Mutating a nanobody against a bacterial response regulator

The target is a bacterial response regulator receiver domain-containing protein: MTQLKRILHIDDDDDIREIVGIALRDVGGFELAQGSAGKDAAGIARDFRPDLVILDMMMPHMDGRATLEALRAEPGLEDVPAIFMTAKTGGEIDGVAADSGAIAVITKPFDVMTLCDEVQDAWSRCGEARRAG

The starting nanobody, numbered sequentially rather than by antibody convention: QVQLQESGGGLVQPGGSLRLSCAASGDISRFLLSGWYRQSPGKQRELVATILSSGVINHVYSVKGRFTISRENAKNAWYLQMNSLKPEDTGVYYCHALRSRRDQSWGQGTQVTVSS

The predicted pose of the binder on its target:
């Protein structure tokens, strides 16, 4: 697994996008592209070519699962790793995210100073699993 | 390095209110964020609230509606107004600031005790 560098984040909440911007760009040092709707994700990804996508689970019109499907339909992104973000808690949310092929689920609200560590840890686990398998 | 000093902690009855203040030794207008964390007995330090330079606020769910963070750039300070306090809010409260990726600061902490 190569270095995690480019992250695409899709969330319809302007405030969450600003907070994630600080957490991943300023604290984490990642290159970050952001979009406000699932329908825009594929177009952004085509130019940006993310290593990882982070998707709000619940968005109007096109939720996180549908957005991931659209992203993975793009040439070169068929296996792009995904993390879902959700305000909900509980074990059934974890099962649903796993069924969609996400590598992790992050609960909102999150700590702006540690989000980059959570994302990096999920990326590292994904890289080890792919190498082994 | 910017130095941070908390004030306003103390003993209060359940349902009461406290206002914490964080004074910074330098200009805070360019801080990326300012915040409050707490450490309850036997637990790890946890986020309570942050306020970004834009004014965007992030609270943990358990304090939403009861605590309000605010920032006053002219006084190089930010505050945590804590209302409807519960025994579970007992802990040491630390102010925190991030100026840039590698430039963050923590206060020394102020004790808040909610007890009858």
């Amino acid at each position: 697994m190569t270095q995690l560098k480019r992250i695409l984040h899709i969330d319809d909440d302007d405030d969450i996008r600003e907070i994630v911007g600080i957490a991943l760009r300023d604290v984490g040092g990642f290159e970050l592209a952001q979009g406000s709707a699932g329908k825009d994700a594929a177009g952004i990804a085509r130019d940006f070519r993310p290593d990882l996508v982070i998707l709000d689970m619940m968005m109007p019109h096109m939720d996180g699962r549908a957005t991931l499907e659209a992203l993975r339909a793009e040439p070169g992104l068929e296996d792009v790793p995904a993390i879902f973000m959700t305000a909900k808690t509980g074990g059934e949310i974890d099962g649903v995210a796993a069924d969609s092929g996400a590598i992790a689920v992050i609960t909102k609200p999150f700590d702006v100073m540690t989000l980059c560590d959570e994302v990096q840890d999920a990326w590292s686990r994904c890289g080890e699993a792919r190498r082994a398998g | 390095q910017v130095q941070l000093q908390e004030s306003g902690g103390g003993l209060v009855q359940p349902g009461g209110s406290l206002r914490l203040s964080c004074a910074a030794s330098g200009d805070i207008s360019r801080f990326l964020l300012s915040g409050w964390y707490r450490q309850s007995p036997g637990k790890q330090r946890e986020l309570v609230a942050t306020i970004l330079s834009s004014g965007v606020i992030n609270h943990v769910y358990s304090v939403k509606g009861r605590f309000t963070i605010s920032r006053e750039n002219a006084k190089n300070a930010w505050y945590l107004q804590m209302n409807s306090l519960k025994p579970e809010d007992t802990g040491v409260y630390y102010c925190h600031a991030l100026r840039s990726r590698r430039d963050q600061s923590w206060g020394q902490g102020t004790q808040v005790t909610v007890s009858s």

Every structure here is computed, and every effect on binding is a prediction from the modelled interface, not a measurement.

1. We begin with proline in place of the nanobody's Leu33, asparagine in place of Leu52 and lysine in place of Arg101. On the target, Leu33 touches Val112, Leu52 meets Glu18, Ile19 and Ile22, and Arg101 lies against Asp26 and Val27. The calculation strongly disfavors this design and finds no reliable pose. Losing hydrophobic leucines may hurt, but we cannot separate the mutations.

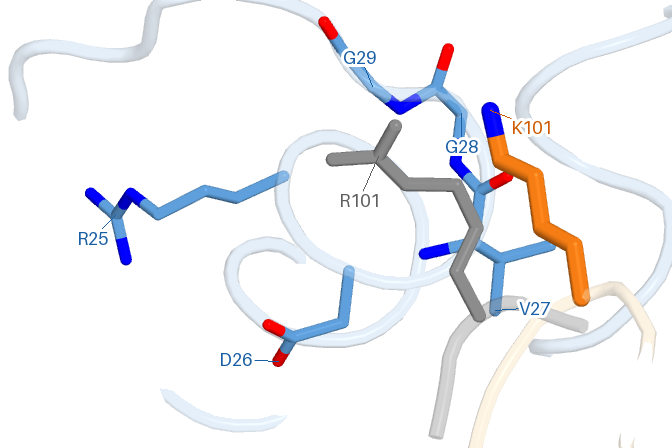
Lysine (orange) in place of Arg101 (gray), overlaid on the earlier pose, with target residues Arg25 to Gly29 in blue. Each close-up shows one of several predicted models, with close polar atoms joined by dashes; the text counts only contacts that most of the models share.

2. Now take threonine in place of Leu52 and methionine in place of Asn58. Leu52 touches target Glu18, Ile19 and Ile22, while Asn58 meets target Ile19 and hydrogen-bonds to the Phe110 backbone. This design is favored and becomes the incumbent, the design we build on. Thr52 hydrogen-bonds to target Glu18, Met58 rests against target Ile19, Pro109 and Phe110, and Leu33 gains target Ile22. A hydroxyl plausibly suits the carboxylate, and flexible methionine the hydrophobic patch.

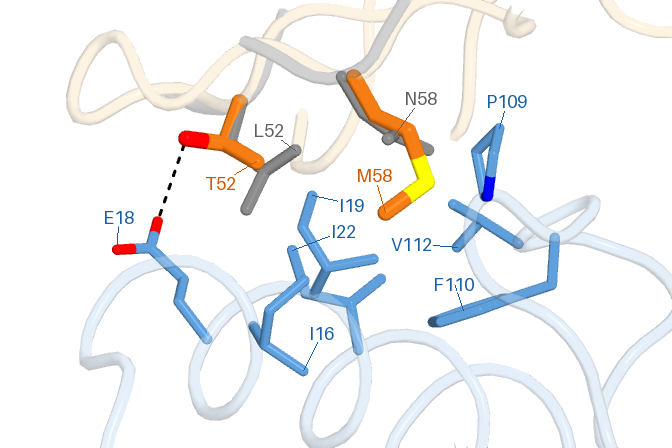
Threonine and methionine in place of Leu52 and Asn58, with target Glu18, Ile19, Pro109 and Phe110.

3. Next comes phenylalanine in place of both Leu33, which touches target Ile22 and Val112, and Arg101, now against target Asp26 and Gly29. The pair is heavily disfavored. Without a dependable pose, contacts cannot tell us why.

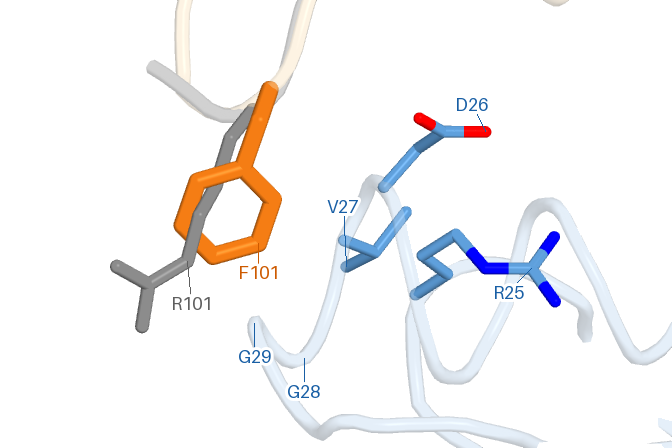
Phenylalanine in place of Arg101, overlaid on the earlier pose near target Asp26 and Gly29.

4. Here we have methionine in place of Ser34, which has no steady target contact, and aspartate in place of Arg101, beside target Asp26 and Gly29. The calculation disfavors it. Met34 remains unengaged and Asp101 only grazes target Asp26, although the binder's Arg102 picks up target Val27. Repulsion between the aspartates may contribute.

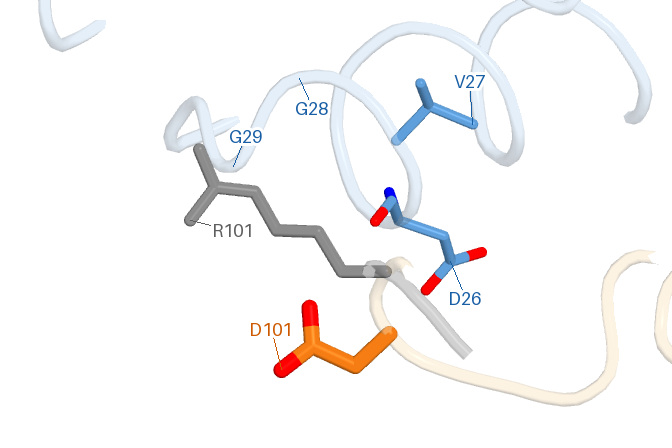
Aspartate in place of Arg101, with target Asp26 to Gly29.

5. Phenylalanine again goes in place of Leu33 and Arg101, now with glutamate in place of Asp103. The leucine touches target Ile22 and Val112, the arginine target Asp26 and Gly29, and the aspartate nothing consistently. The design is strongly disfavored. No credible pose emerges, so the longer acid does not rescue this pairing.

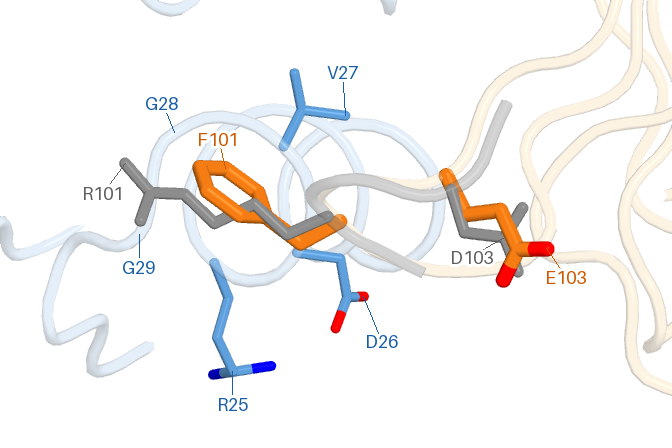
Phenylalanine and glutamate in place of Arg101 and Asp103, overlaid near target Arg25 to Gly29.

6. Consider tryptophan in place of Leu33, tyrosine in place of Ser54 and glutamine in place of Leu98. On the target, Leu33 meets Ile22 and Val112, Ser54 hydrogen-bonds to Glu18, and Leu98 touches Met113. The calculation sharply disfavors the combination and cannot place the nanobody reliably. Crowding by the rings or lost hydrophobic packing could be responsible.

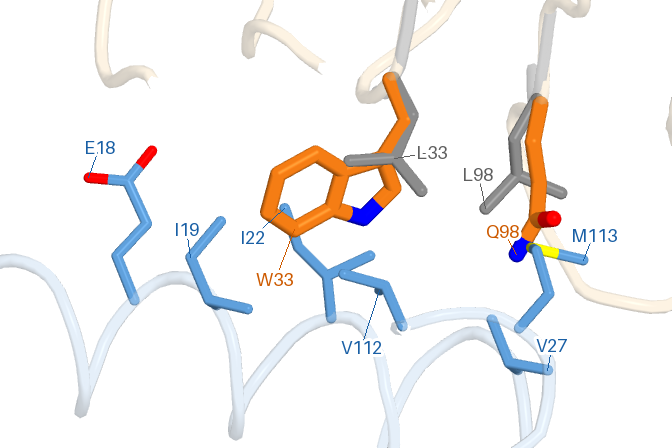
Tryptophan and glutamine in place of Leu33 and Leu98, overlaid near target Ile22, Val112 and Met113.

7. This design has threonine in place of Ser54, a hydrogen-bond partner of target Glu18, and lysine in place of Arg101, which contacts target Asp26 and Gly29. It comes out about level, and the incumbent stays. Thr54 keeps the hydrogen bond and Lys101 still reaches target Asp26, so conserving the hydroxyl and the charge seems to change little.

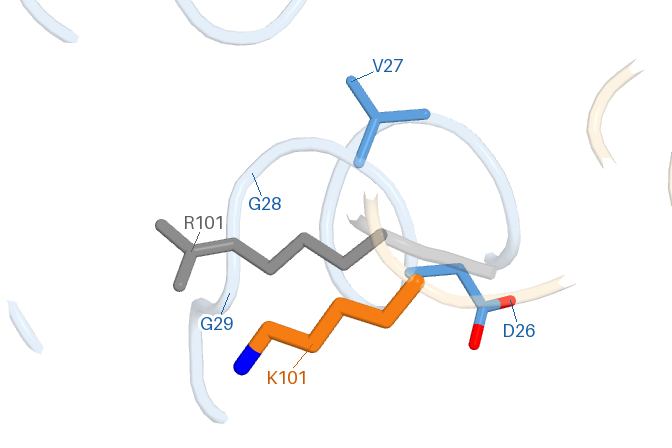
Lysine in place of Arg101, with target Asp26 to Gly29.

8. What about tryptophan in place of Thr52 and tyrosine in place of Met58? The threonine engages target Glu18 and Ile22, and the methionine covers target Ile19, Pro109 and Phe110. This is disfavored by a wide margin. The pose is uncertain, but rigid rings may not fit where smaller or more flexible side chains do.

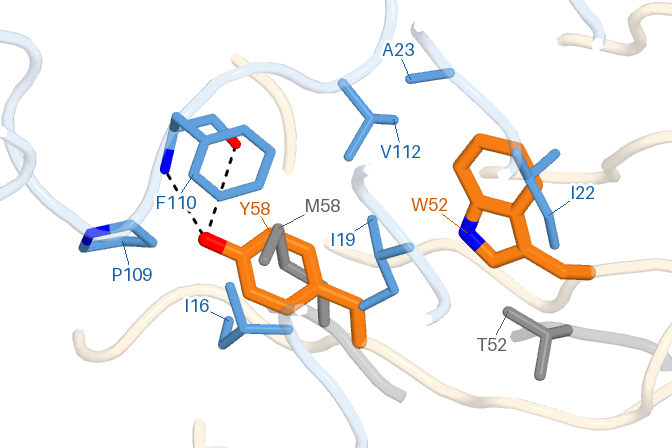
Tryptophan and tyrosine in place of Thr52 and Met58, with target Ile19, Ile22 and Phe110.

9. Now lysine goes in place of Thr52, serine in place of Leu98 and asparagine in place of Arg101. On the target, Thr52 meets Glu18 and Ile22, Leu98 touches Met113, and Arg101 contacts Asp26 and Gly29. The calculation strongly disfavors the result, leaving no trustworthy pose. Lysine may be too long despite the nearby acid, or serine too small to pack.

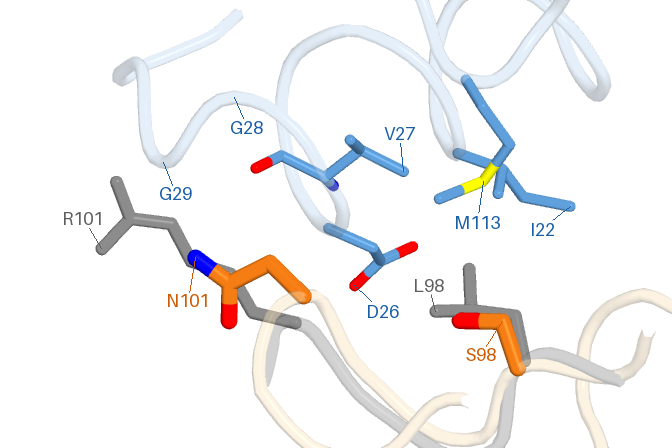
Serine and asparagine in place of Leu98 and Arg101, overlaid near target Asp26 and Met113.

10. In CDR1, take asparagine in place of Arg30, which lacks a steady contact, and lysine in place of Leu32, which leans on target Asp26. The calculation is essentially indifferent, so neither is kept. Asn30 stays unengaged, while Lys32 forms a salt bridge with that aspartate. The cost of stripping water from the charges may offset their attraction.

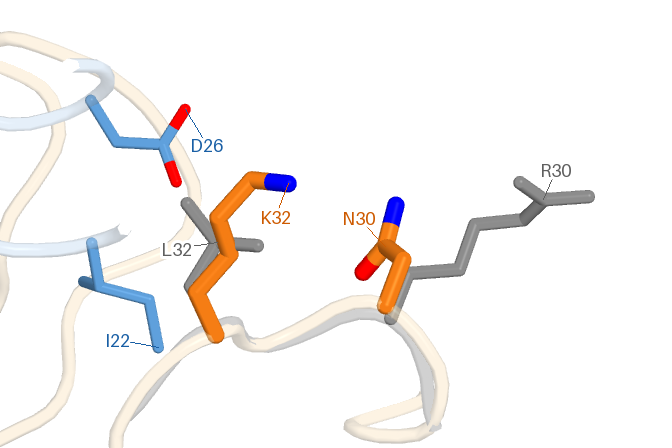
Asparagine and lysine in place of Arg30 and Leu32, with target Ile22 and Asp26.

11. Next is phenylalanine in place of Leu33, against target Ile22 and Val112, with tyrosine in place of His96, against target Met113. This one is disfavored. Tyr96 retains its partner, but Phe33 touches only target Val112, suggesting poorer packing in this combination.

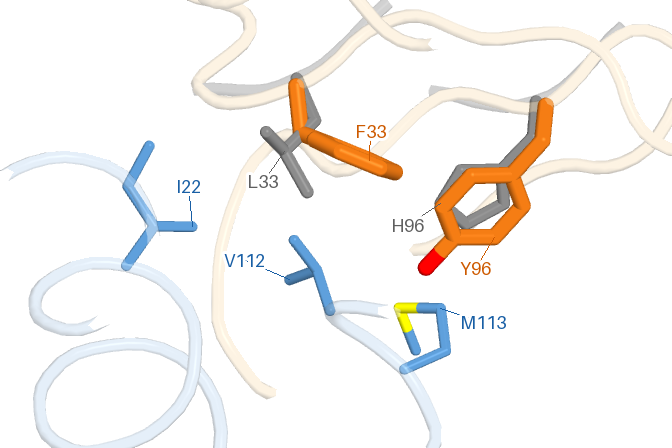
Phenylalanine and tyrosine in place of Leu33 and His96, with target Ile22, Val112 and Met113.

12. Phenylalanine in place of Leu33 now comes with arginine in place of Ser53 and glutamate in place of Asp103. Only the leucine has steady target partners, Ile22 and Val112. The calculation favors this design, and all three mutations enter the incumbent. Phe33 spans target Ile19, Ile22, Val112 and Met113, while binder Leu32 gains target Ile22 and binder Thr50 gains target Val112. Fuller hydrophobic packing is a likely reason. Arg53 and Glu103 make no steady contacts, leaving unexplained why the ring settles in here.

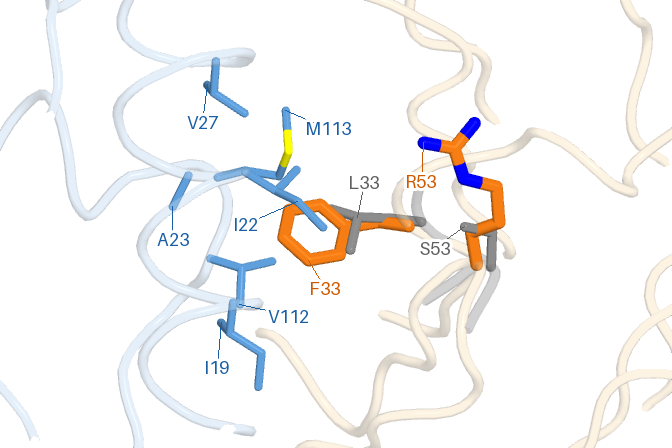
Phenylalanine and arginine in place of Leu33 and Ser53, with target Ile19, Ile22, Val112 and Met113.

13. We turn to aspartate in place of Ser54, which hydrogen-bonds to target Glu18, and tyrosine in place of Arg101, now just brushing target Arg25 and Asp26. The pair is heavily disfavored and has no convincing pose. An acid facing that glutamate is a plausible culprit, though the tyrosine may contribute.

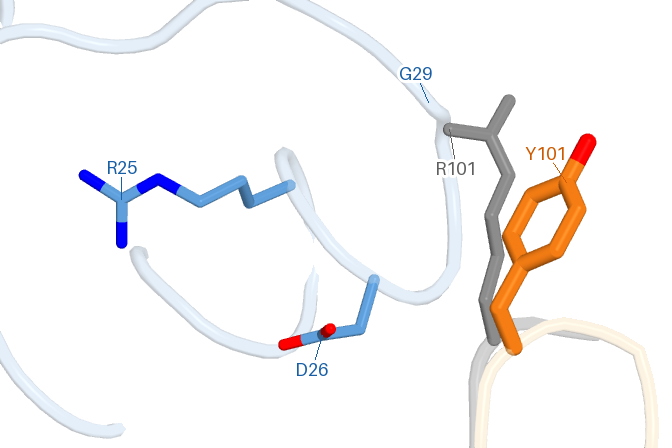
Tyrosine in place of Arg101, overlaid near target Arg25, Asp26 and Gly29.

14. Now consider tyrosine in place of His59 and phenylalanine in place of Arg101. The histidine skims target Pro109, and the arginine skims target Arg25 and Asp26. Favored by the calculation, this becomes the incumbent. Tyr59 remains peripheral, but Phe101 lies against target Asp26 and Gly29. Binder Arg102 gains hydrogen bonds to the target backbone at Asp26 and Gly28, and binder Leu98 reaches target Val27. CDR3 appears better seated, although neither mutation is tested alone.

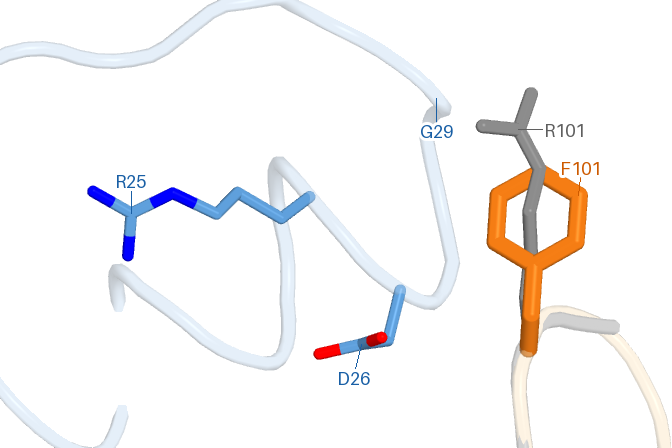
Phenylalanine in place of Arg101, with target Arg25, Asp26 and Gly29.

15. Here is tyrosine in place of Thr52, which engages target Glu18 and Ile22, and asparagine in place of Ser100, which has no steady partner. The calculation strongly disfavors it. The pose is unresolved, but excess bulk at binder position 52 would fit the earlier results.

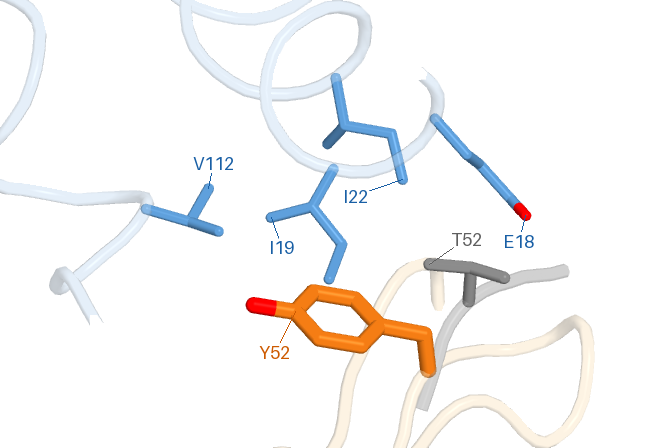
Tyrosine in place of Thr52, with target Glu18, Ile19 and Ile22.

16. Take tyrosine in place of Phe33 and glutamine in place of Val56. The ring contacts target Ile19, Ile22, Val112 and Met113, and the valine target Asp15, Glu18 and Ile19. This design is sharply disfavored, with no reliable placement. Both mutations bring polar groups to hydrophobic contacts, where burial is probably costly.

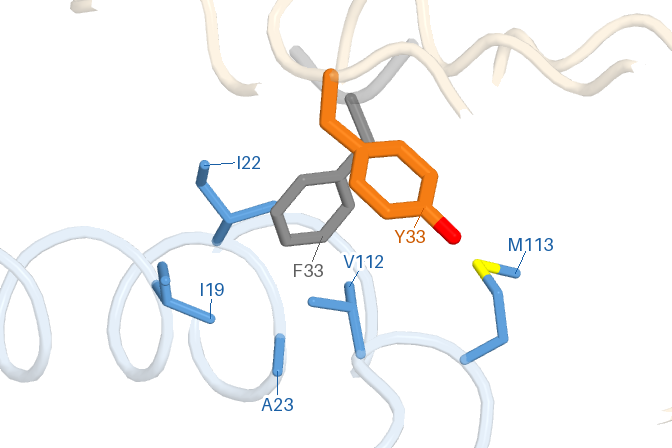
Tyrosine in place of Phe33, with target Ile19, Ile22, Val112 and Met113.

17. In CDR3, glycine goes in place of Phe101 and leucine in place of Arg102. The ring touches target Asp26 and Gly29, and the arginine hydrogen-bonds to the target backbone from Asp26 to Gly28. The calculation disfavors the change. Gly101 has no steady contact, Leu102 meets target Asp26 and Val27 without hydrogen bonds, and Leu98 loses target Val27. The loop seems less well anchored.

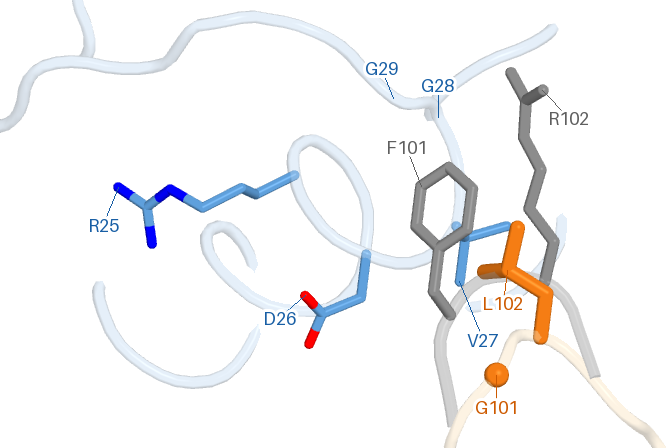
Glycine and leucine in place of Phe101 and Arg102, with target Arg25 to Gly29.

18. Now we have valine in place of Thr50, arginine in place of Thr52 and asparagine in place of Ser100. Thr50 touches target Val112, Thr52 engages target Glu18 and Ile22, and Ser100 has no steady contact. The design is disfavored by a wide margin. No dependable pose emerges, though a large residue at position 52 is again a suspect.

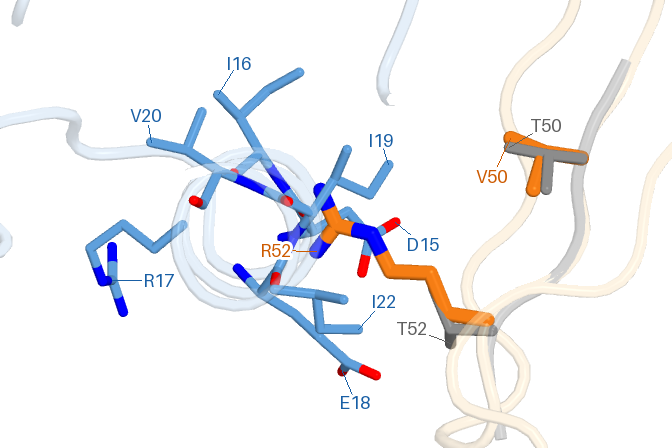
Valine and arginine in place of Thr50 and Thr52, overlaid near target Glu18, Ile19 and Ile22.

The best overall is design 14, strongly favored over the start and with a confidently predicted interface: QVQLQESGGGLVQPGGSLRLSCAASGDISRFLFSGWYRQSPGKQRELVATITRSGVIMYVYSVKGRFTISRENAKNAWYLQMNSLKPEDTGVYYCHALRSFREQSWGQGTQVTVSS

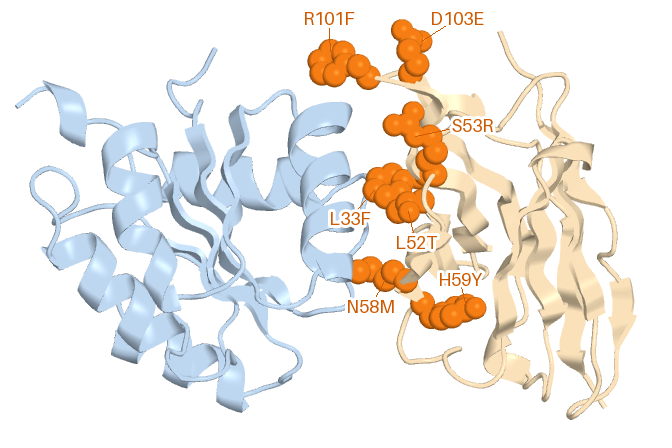
The final complex, with the target pale blue, the binder pale orange and side chains that differ from the start as orange spheres.

So what does this target want? The predictions favor hydrophobic cover for its Ile19, Ile22, Val112 and Met113, centred on the binder's Phe33 and supported by Leu32, Thr50, Val56, His96 and Leu98. Flexible Met58 extends that cover to target Pro109 and Phe110. They also favor small hydroxyl residues at binder positions 52 and 54, facing target Glu18, and Phe101 with Arg102 along target Asp26 to Gly29. The binder's Tyr37, never varied, hydrogen-bonds to target Asp111.

The predictions argue against bulky or long side chains at binder position 52, acids facing target Glu18 or Asp26, and proline, tryptophan or tyrosine at binder position 33, though each is tested only alongside other mutations. Context matters too: Phe33 and Phe101 are strongly disfavored together in design 5, yet belong to the best design, which differs from it only by Arg53 and Tyr59. The contacts do not explain that reversal, so what the predictions favor is the combination.